# Nanobody variants against a VanZ family protein

The target is a VanZ family protein from Myxococcia, possibly a single domain of it: MSFAVPLSLRRQAGLYLVAATWMTALAVTLYPFRFELDVAAVSRIDWRVYYPRHNDRDLVLNLLMLMPLGAGWALWRSGRATITRIALEAAAIGVGTALLIESLQIFERVRFPQLADVWRNGVGCIFGAVVVAWLVSRVRAR

The starting nanobody, numbered sequentially along its chain, is: QVQLQESGGGLVQPGGSLRLSCAASGTIADSYALGWYRQAPGKERELVASIEVYRSPKYAESVEGRFTISRDNVKNTLYLQMNSLKPEDTAMYYCRDFDDNSWGQGTQVTVSS

Predicted structure:
């Protein structure tokens, strides 16, 4: 008996994981959803990419947040693209999702958009994609 | 309408410490973001420190390691502990509740040798 998940089920599970992660990330990062137009909102943007102190919890959570997005994308794309291509796609999706979130946070007075979140989410997304793409390649090689 | 009143300002020598308090007339327990601003004469008002419910507290680079923001939801009070004060910290300090965009009247901090 084969223990490999059928290709169509693997790809479907990948898409569900992408959608669920994407929706969860938006919900968590944009809660309480109090949007307003304010021309002075850009002053709340934190342009720093690195924080030497008091940011370890935020770093870890941001790295983890989009790992399942990358993993799900790799489940969808494995067998149809190289690991390198999957990683590049995951970088684009992870960075793009993070930029969307930070841009929407500009319109929430209770949120402080941070440039550092973008690279942290992007790295996490790439990591999730590469690990899963590698794991799938190991199963397929057998 | 939340009313905010700052206190704790004063004159202090360089290297000294002060603790600012911001008392609220209503509950701040439901506030998702609170912060301290300062405005020196002839300069624009700047964010000094903020506390967001689901994130680590944030500080301006100029005060990192010296200032600590905290909140006491039972007393409905926001605090700013200012240590190792420098003359450039001289300013009017304001607290802000970001949820309803309310500001206090300010408390003067003067650091002078």
């Amino acid at each position: 008996m084969s223990f490999a998940v059928p290709l169509s089920l693997r790809r479907q599970a990948g898409l569900y994981l992408v959608a669920a992660t994407w929706m969860t990330a938006l919900a968590v990062t944009l809660y309480p959803f109090r949007f307003e137009l304010d021309v002075a909102a850009v002053s709340r943007i934190d342009w720093r990419v690195y924080y030497p102190r008091h940011n370890d919890r935020d770093l870890v959570l941001n790295l983890l947040m989009l790992m399942p997005l990358g993993a799900g994308w790799a489940l969808w794309r494995s067998g149809r693209a190289t690991i390198t291509r999957i990683a590049l796609e995951a970088a684009a999706i992870g960075v793009g999702t993070a930029l969307l979130i930070e841009s929407l946070q500009i319109f929430e007075r209770v949120r402080f958009p941070q440039l550092a979140d973008v690279w942290r989410n992007g790295v996490g997304c790439i990591f999730g994609a590469v690990v899963v793409a590698w794991l799938v390649s190991r199963v397929r090689a057998r | 309408q939340v009313q905010l009143q700052e206190s704790g300002g004063g004159l202090v020598q360089p290297g000294g410490s002060l603790r600012l308090s911001c008392a609220a007339s209503g509950t701040i327990a439901d506030s998702y973001a609170l912060g301290w601003y300062r405005q020196a004469p002839g300069k624009e008002r700047e964010l000094v420190a903020s506390i967001e419910v689901y994130r680590s507290p944030k500080y301006a680079e100029s005060v990192e390691g010296r200032f600590t923001i905290s909140r006491d939801n039972v007393k409905n009070t926001l605090y700013l502990q200012m240590n190792s004060l420098k003359p450039e910290d001289t300013a009017m300090y304001y607290c802000r509740d970001f949820d309803d965009n309310s500001w206090g009247q300010g408390t003067q901090v003067t650091v002078s040798s």

Every structure and effect described here is an unverified computational prediction, not a measurement.

## CDR2 and CDR3 at the target's Arg109–Phe112 loop

Q: Should I expect E52N to leave binding intact, or change it?

A: It is predicted to change it greatly, for the worse. In the baseline, the best design so far, the binder's Glu52 in CDR2 forms a salt bridge with target Arg111 and rests against Arg111 and Phe112. Asparagine is shorter and neutral, and the variant has no reliable placement on the target. Losing the charge pair probably matters in these surroundings.

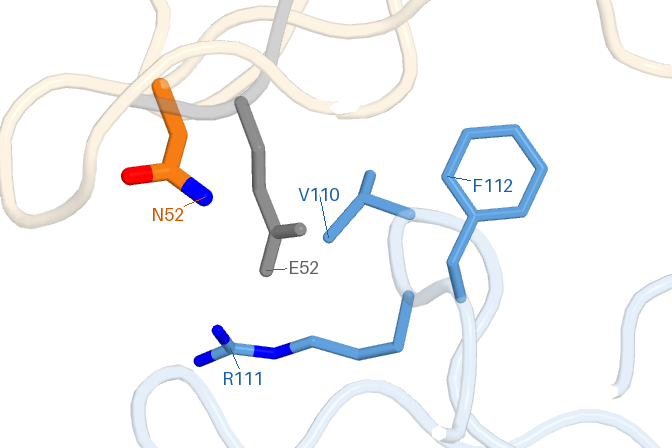
E52N beside target Val110, Arg111 and Phe112, with the old side chain gray, the new one orange and the target blue. Dashes in these pictures mark polar contacts in a single prediction; the description keeps to bonds found in a majority of the models.

Q: With S56R and F98V, is binding increased, decreased or unchanged?

A: Sharply decreased, by prediction. The binder's Ser56 hydrogen-bonds to target Asp58, while its Phe98 in CDR3 lies against target Arg109, Val110 and Phe112. Arginine might crowd the first site and valine underfill the second, but no dependable complex emerges to show which matters.

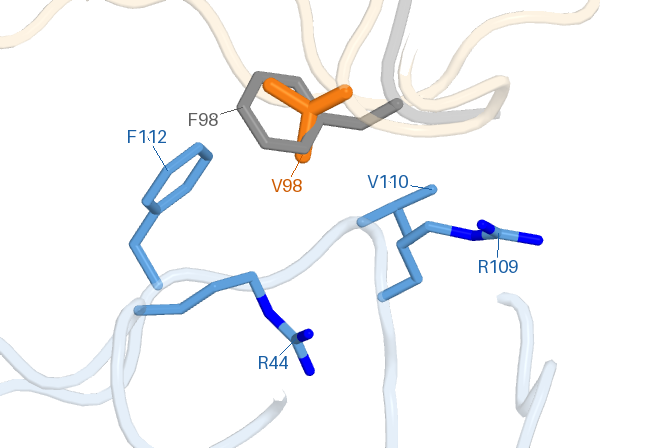
F98V with target Arg44, Arg109, Val110 and Phe112.

## CDR1 near target Tyr31

Q: Would Y32M help or hurt the interaction?

A: It is predicted to help, and it joins the baseline. The binder's Tyr32 hydrogen-bonds to target Tyr31 and touches Tyr31, Pro32, Arg34 and Val110. Methionine keeps only the packing with Tyr31 and Val110. A flexible, nonpolar chain may fit there more comfortably, though the contacts alone do not explain the gain.

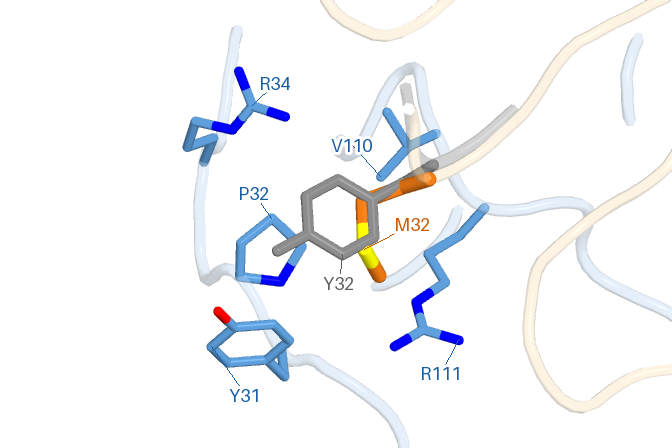
Y32M with target Tyr31, Pro32, Arg34, Val110 and Arg111.

## The polar contacts of CDR2 and CDR3

Q: What do Y54F, K58F and D99Y together do to binding?

A: They are expected to impair it severely, leaving no credible binding position. In the baseline, binder Tyr54 only grazes target Arg57, binder Lys58 lies against target Phe112 and Gln114, and binder Asp99 forms a salt bridge with target Arg34. The variant removes a hydroxyl and both charges at once, so no single mutation can be blamed.

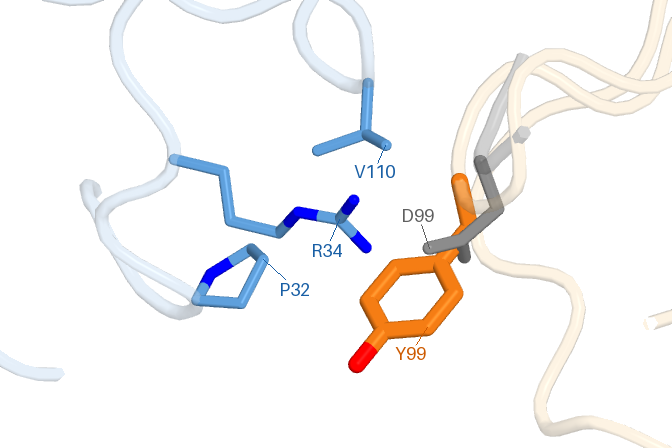
D99Y with target Pro32, Arg34 and Val110.

Q: If K58F alone went into the binder, would the complex be more or less stable?

A: Less stable, as modelled. The new ring settles against target Asp46, giving up the lysine's contacts with Phe112 and Gln114. Nearby, binder Arg55 loses its salt bridge to target Asp58, and fresh contacts with target Arg53 apparently do not compensate. The cost may lie in how this version of CDR2 rearranges around the ring.

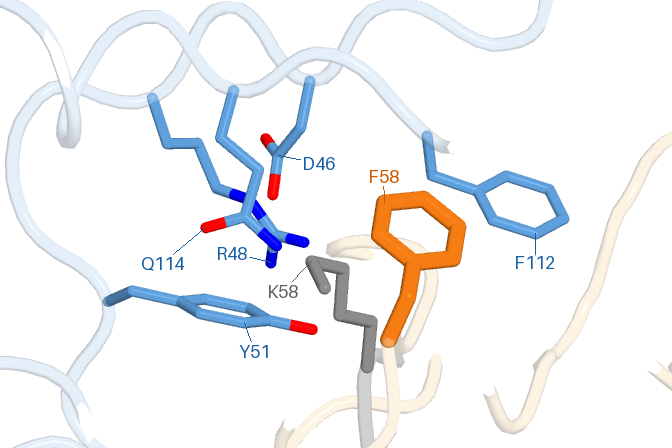
K58F with target Asp46, Arg48, Tyr51, Phe112 and Gln114.

Q: If we introduced R55N, S56N and R96Y, should the binder improve?

A: No, expect a decline. Binder Arg55 pairs with target Asp58 and Asp117, whereas its replacement finds no lasting partner. Binder Asn56 keeps a hydrogen bond to Asp58 but not the backbone one. R96Y removes a positive charge from beside target Arg109, though the tyrosine hardly reaches it. Any relief from repulsion seems outweighed by the combined losses.

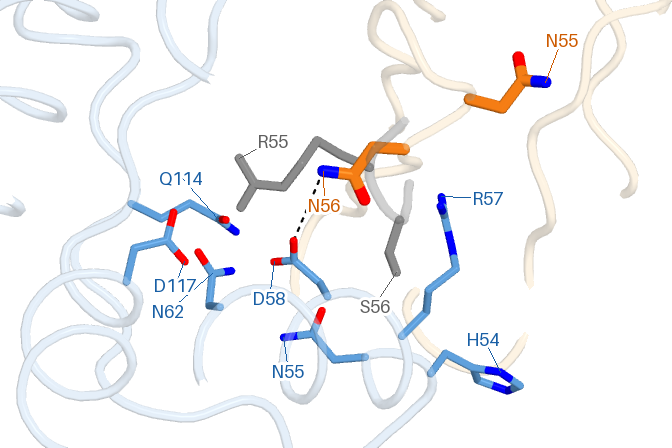
S56N and R55N with target Asn55, Asp58, Gln114 and Asp117.

Q: Should I expect K58F with D99Y to leave binding intact, or change it?

A: The prediction is a change for the worse. Binder Phe58 again meets target Asp46, and binder Arg55 again parts from target Asp58. Binder Tyr99 trades the aspartate's salt bridge with target Arg34 for a hydrogen bond and packing, while keeping the backbone bond to Arg109. Since K58F also falls short alone, the tyrosine's share is unclear.

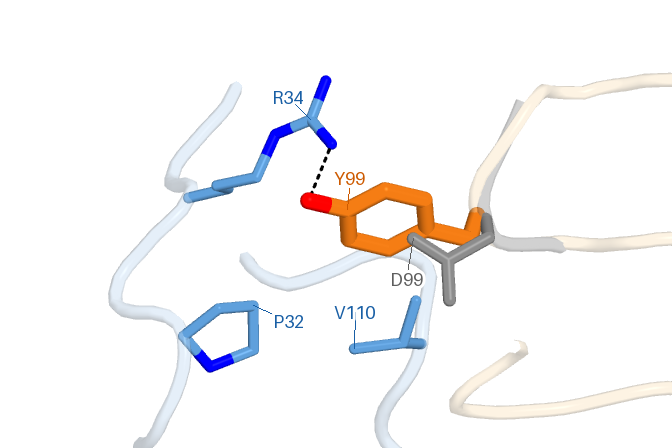
D99Y beside target Pro32, Arg34 and Val110.

## The surfaces around target Phe112 and Asp58

Q: With E52D, S56G and F98Y, is binding increased, decreased or unchanged?

A: Predicted binding is greatly decreased, and no trustworthy complex forms. Aspartate keeps binder Glu52's charge with less reach toward target Arg111. Glycine removes the hydroxyl that binder Ser56 offers target Asp58, and tyrosine adds one to the ring beside target Val110 and Phe112. Their effects cannot be separated.

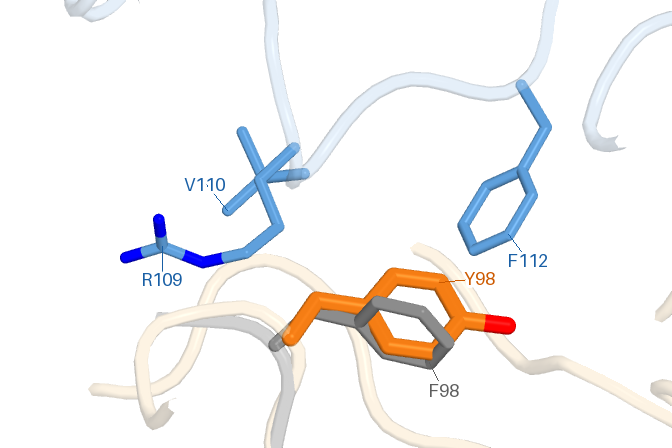
F98Y laid onto the earlier design's pose, with target Arg109, Val110 and Phe112.

Q: Would F98W help or hurt the interaction?

A: It is expected to hurt. Tryptophan preserves the phenylalanine's packing with target Arg109, Val110 and Phe112, and its backbone bond to Arg109. However, binder Ala33 and Leu47 lose touch with Phe112, and binder Glu64 loses a salt bridge to target Arg48. The larger ring may push its neighbours away.

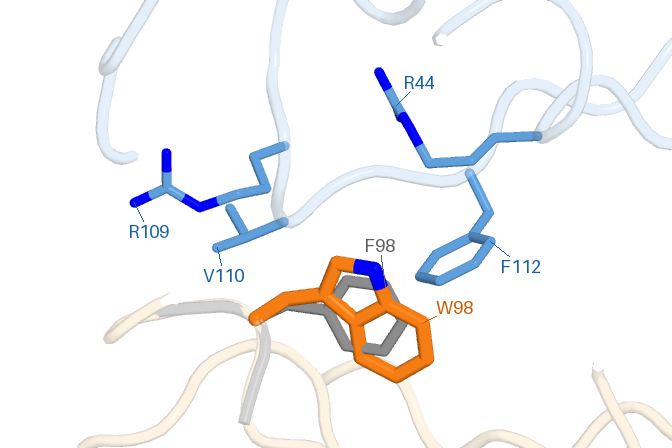
F98W with target Arg44, Arg109, Val110 and Phe112.

Q: What does R55K do to binding?

A: It leaves predicted binding about the same, and the baseline keeps arginine. The lysine only brushes target Asp58 and Asp117, where arginine forms salt bridges, while binder Tyr37 gains a hydrogen bond to target Ser43. Those bridges appear dispensable here, perhaps because a positive charge remains near the acids.

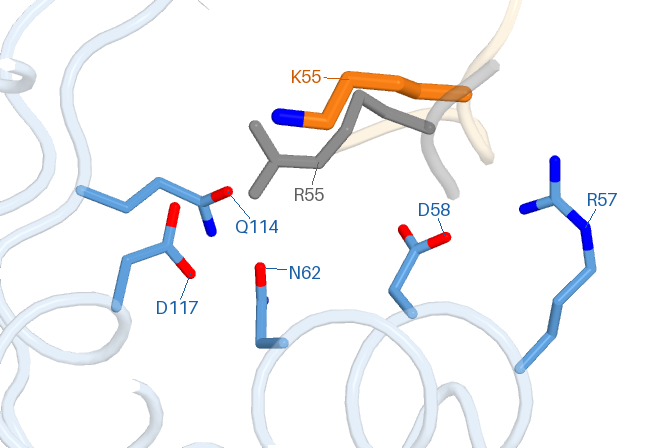
R55K with target Arg57, Asp58, Gln114 and Asp117.

Q: If E52M went into the binder, would the complex be more or less stable?

A: Much less stable, by prediction, with no convincing placement on the target. Methionine roughly matches glutamate in length but cannot pair with target Arg111. As with E52N, this baseline seems to depend on that pairing.

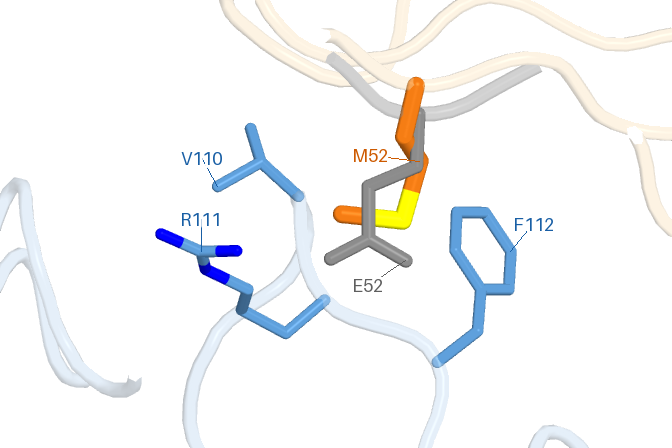
E52M laid onto the earlier design's pose, with target Val110, Arg111 and Phe112.

Q: If we introduced R55N, S56T and F98N, should the binder improve?

A: No, a decline is predicted. The binder's Asn55 merely rests against target Asp58, though its Thr56 hydrogen-bonds to target Asn55 and Asp58. Binder Asn98 lacks the old ring's contact with target Phe112 and the backbone bond to Arg109. The whole nanobody shifts, and its Ala33 and Glu52 also leave Phe112. New polar contacts seem a poor exchange for that packing.

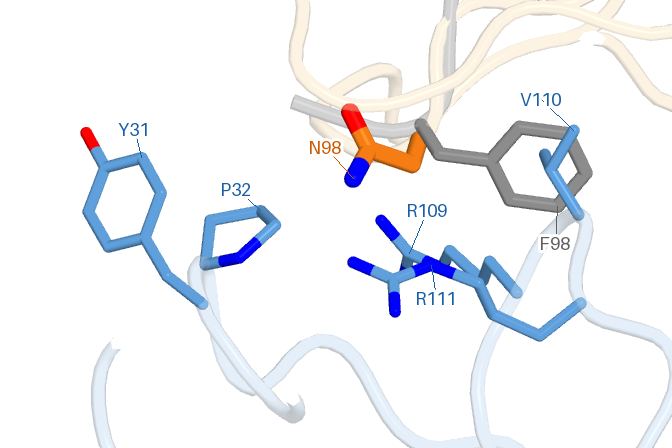
F98N with target Pro32, Arg109 and Val110, the old binder laid onto the new pose.

Q: Should I expect E52L, R55N and S56N to leave binding intact, or change it?

A: Expect a large change for the worse, with no reliable complex to inspect. The binder loses the charges that pair with target Arg111, Asp58 and Asp117, and its serine at Asp58 is replaced too. Weakening both sides of CDR2's hold together is a plausible cause.

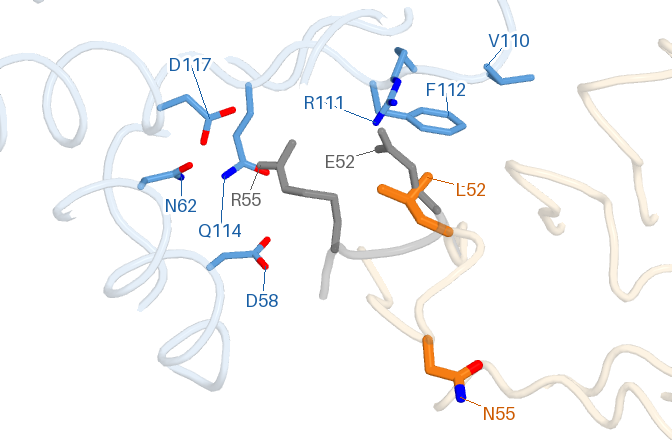
E52L and R55N laid onto the earlier design's pose, with target Asp58, Arg111, Phe112 and Asp117.

Q: With F98D, is binding increased, decreased or unchanged?

A: Decreased, according to the prediction. Aspartate keeps the backbone bond to target Arg109 but forms no salt bridge with it, and the packing against Arg109, Val110 and Phe112 disappears. This suggests that the site values a nonpolar ring above an opposite charge.

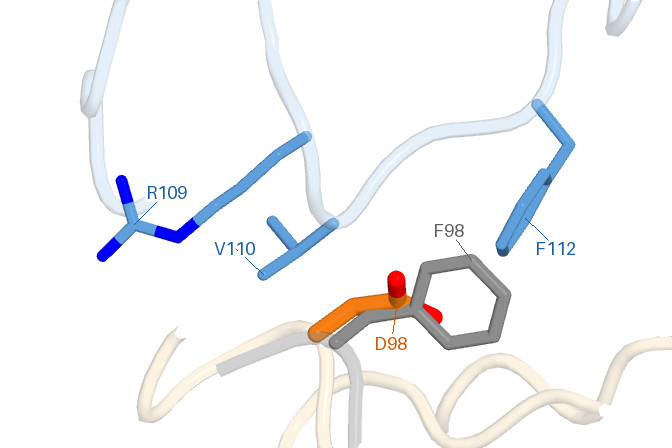
F98D with target Arg109, Val110 and Phe112.

Q: Would A33T, R96S and F98Y help or hurt the interaction?

A: They are predicted to hurt. Binder Ser96 replaces repulsion from target Arg109 with a hydrogen bond, and binder Tyr98 hydrogen-bonds to target Arg34 and Glu108. But the nanobody moves, and its residues 33, 52 and 98 all lose target Phe112, while its Met32 leaves target Val110. The new bonds probably cannot repay that displacement.

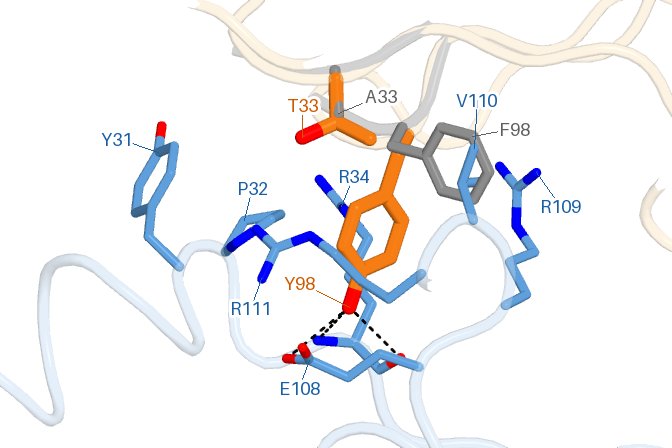
F98Y and A33T with target Arg34, Glu108, Arg109 and Val110, the old binder laid onto the new pose.

## CDR2 between target Tyr31 and Asp46

Q: What do E52N, Y54F and D100K together do to binding?

A: They are predicted to enhance it, and all three enter the baseline. Binder Asn52 gives up the salt bridge to target Arg111, but hydrogen-bonds to the backbone of Val110 and stays against Phe112. Binder Phe54 nestles against target Tyr31, Val110 and Arg111, whereas the tyrosine only skimmed Arg57. Binder Lys100, like the aspartate before it, scarcely contacts target Arg109.

The new ring packing may make the salt bridge unnecessary. Yet E52N and Y54F each appeared earlier in much weaker predicted binders, and D100K is never tested alone, so the credit belongs to the combination.

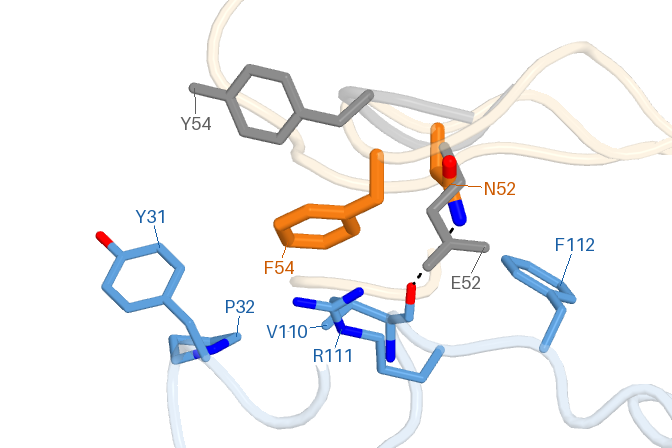
E52N and Y54F with target Tyr31, Val110, Arg111 and Phe112.

Q: If S56G and K58F went into the binder, would the complex be more or less stable?

A: More stable, as modelled, and both mutations are kept. Binder Gly56 retains the backbone bond to target Asp58 without serine's hydroxyl. Binder Phe58 moves to target Asp46, leaving the lysine's partners Tyr51 and Gln114. The binder's Arg55 now hydrogen-bonds to target Gln114 and its Pro57 to target Asn55, although its Asn52 loses the bond to target Val110.

Unlike in earlier K58F variants, Arg55 stays paired with target Asp58. Glycine's flexibility may let the loop accommodate the ring, but the baseline has also changed since then.

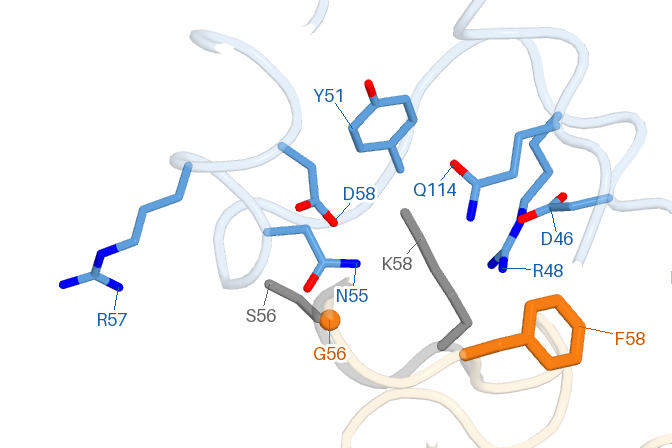
K58F and S56G with target Asp46, Tyr51, Asn55, Asp58 and Gln114.

## What this target wants from a binder

The best design carries Y32M, E52N, Y54F, S56G, K58F and D100K. It is predicted to bind far better than the start, with a confidently modelled interface.

Its sequence is: QVQLQESGGGLVQPGGSLRLSCAASGTIADSMALGWYRQAPGKERELVASINVFRGPFYAESVEGRFTISRDNVKNTLYLQMNSLKPEDTAMYYCRDFDKNSWGQGTQVTVSS

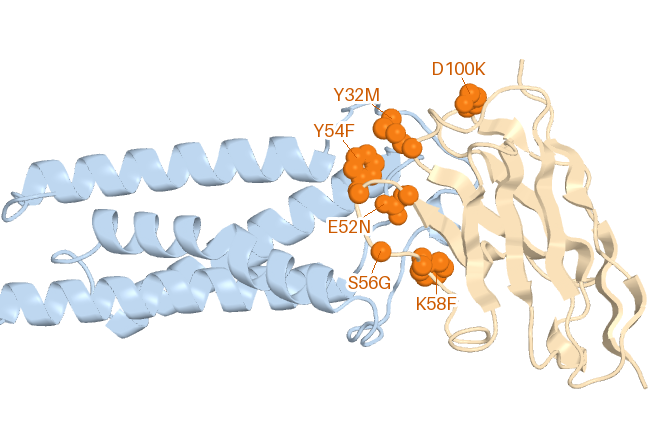
The whole final complex, with the target pale blue, the binder pale orange and the side chains that differ from the start as orange spheres.

The predictions favor close, largely nonpolar packing around the target's Arg109–Phe112 loop and Tyr31. The binder supplies it through Met32, a small Ala33, Leu47, Phe54 and Phe98. Phenylalanine is the preferred residue at 98, where both tryptophan and aspartate lower predicted binding on their own.

Around that core, the predictions favor a positive residue at binder position 55, facing target Asp58 and Asp117, with lysine doing about as well as arginine. The best design also keeps binder Asp99 against target Arg34, and backbone bonds from binder positions 56, 59, 98 and 99 to target Asp58, Arg48 and Arg109.

Some choices depend on their company. Binder position 52 favors glutamate unless asparagine arrives with Phe54 and Lys100, and Phe58 is favored only alongside Gly56 in that same background. The predictions argue against neutralizing position 52 by itself, and against trading packing on target Phe112 for extra hydrogen bonds that shift the whole binder.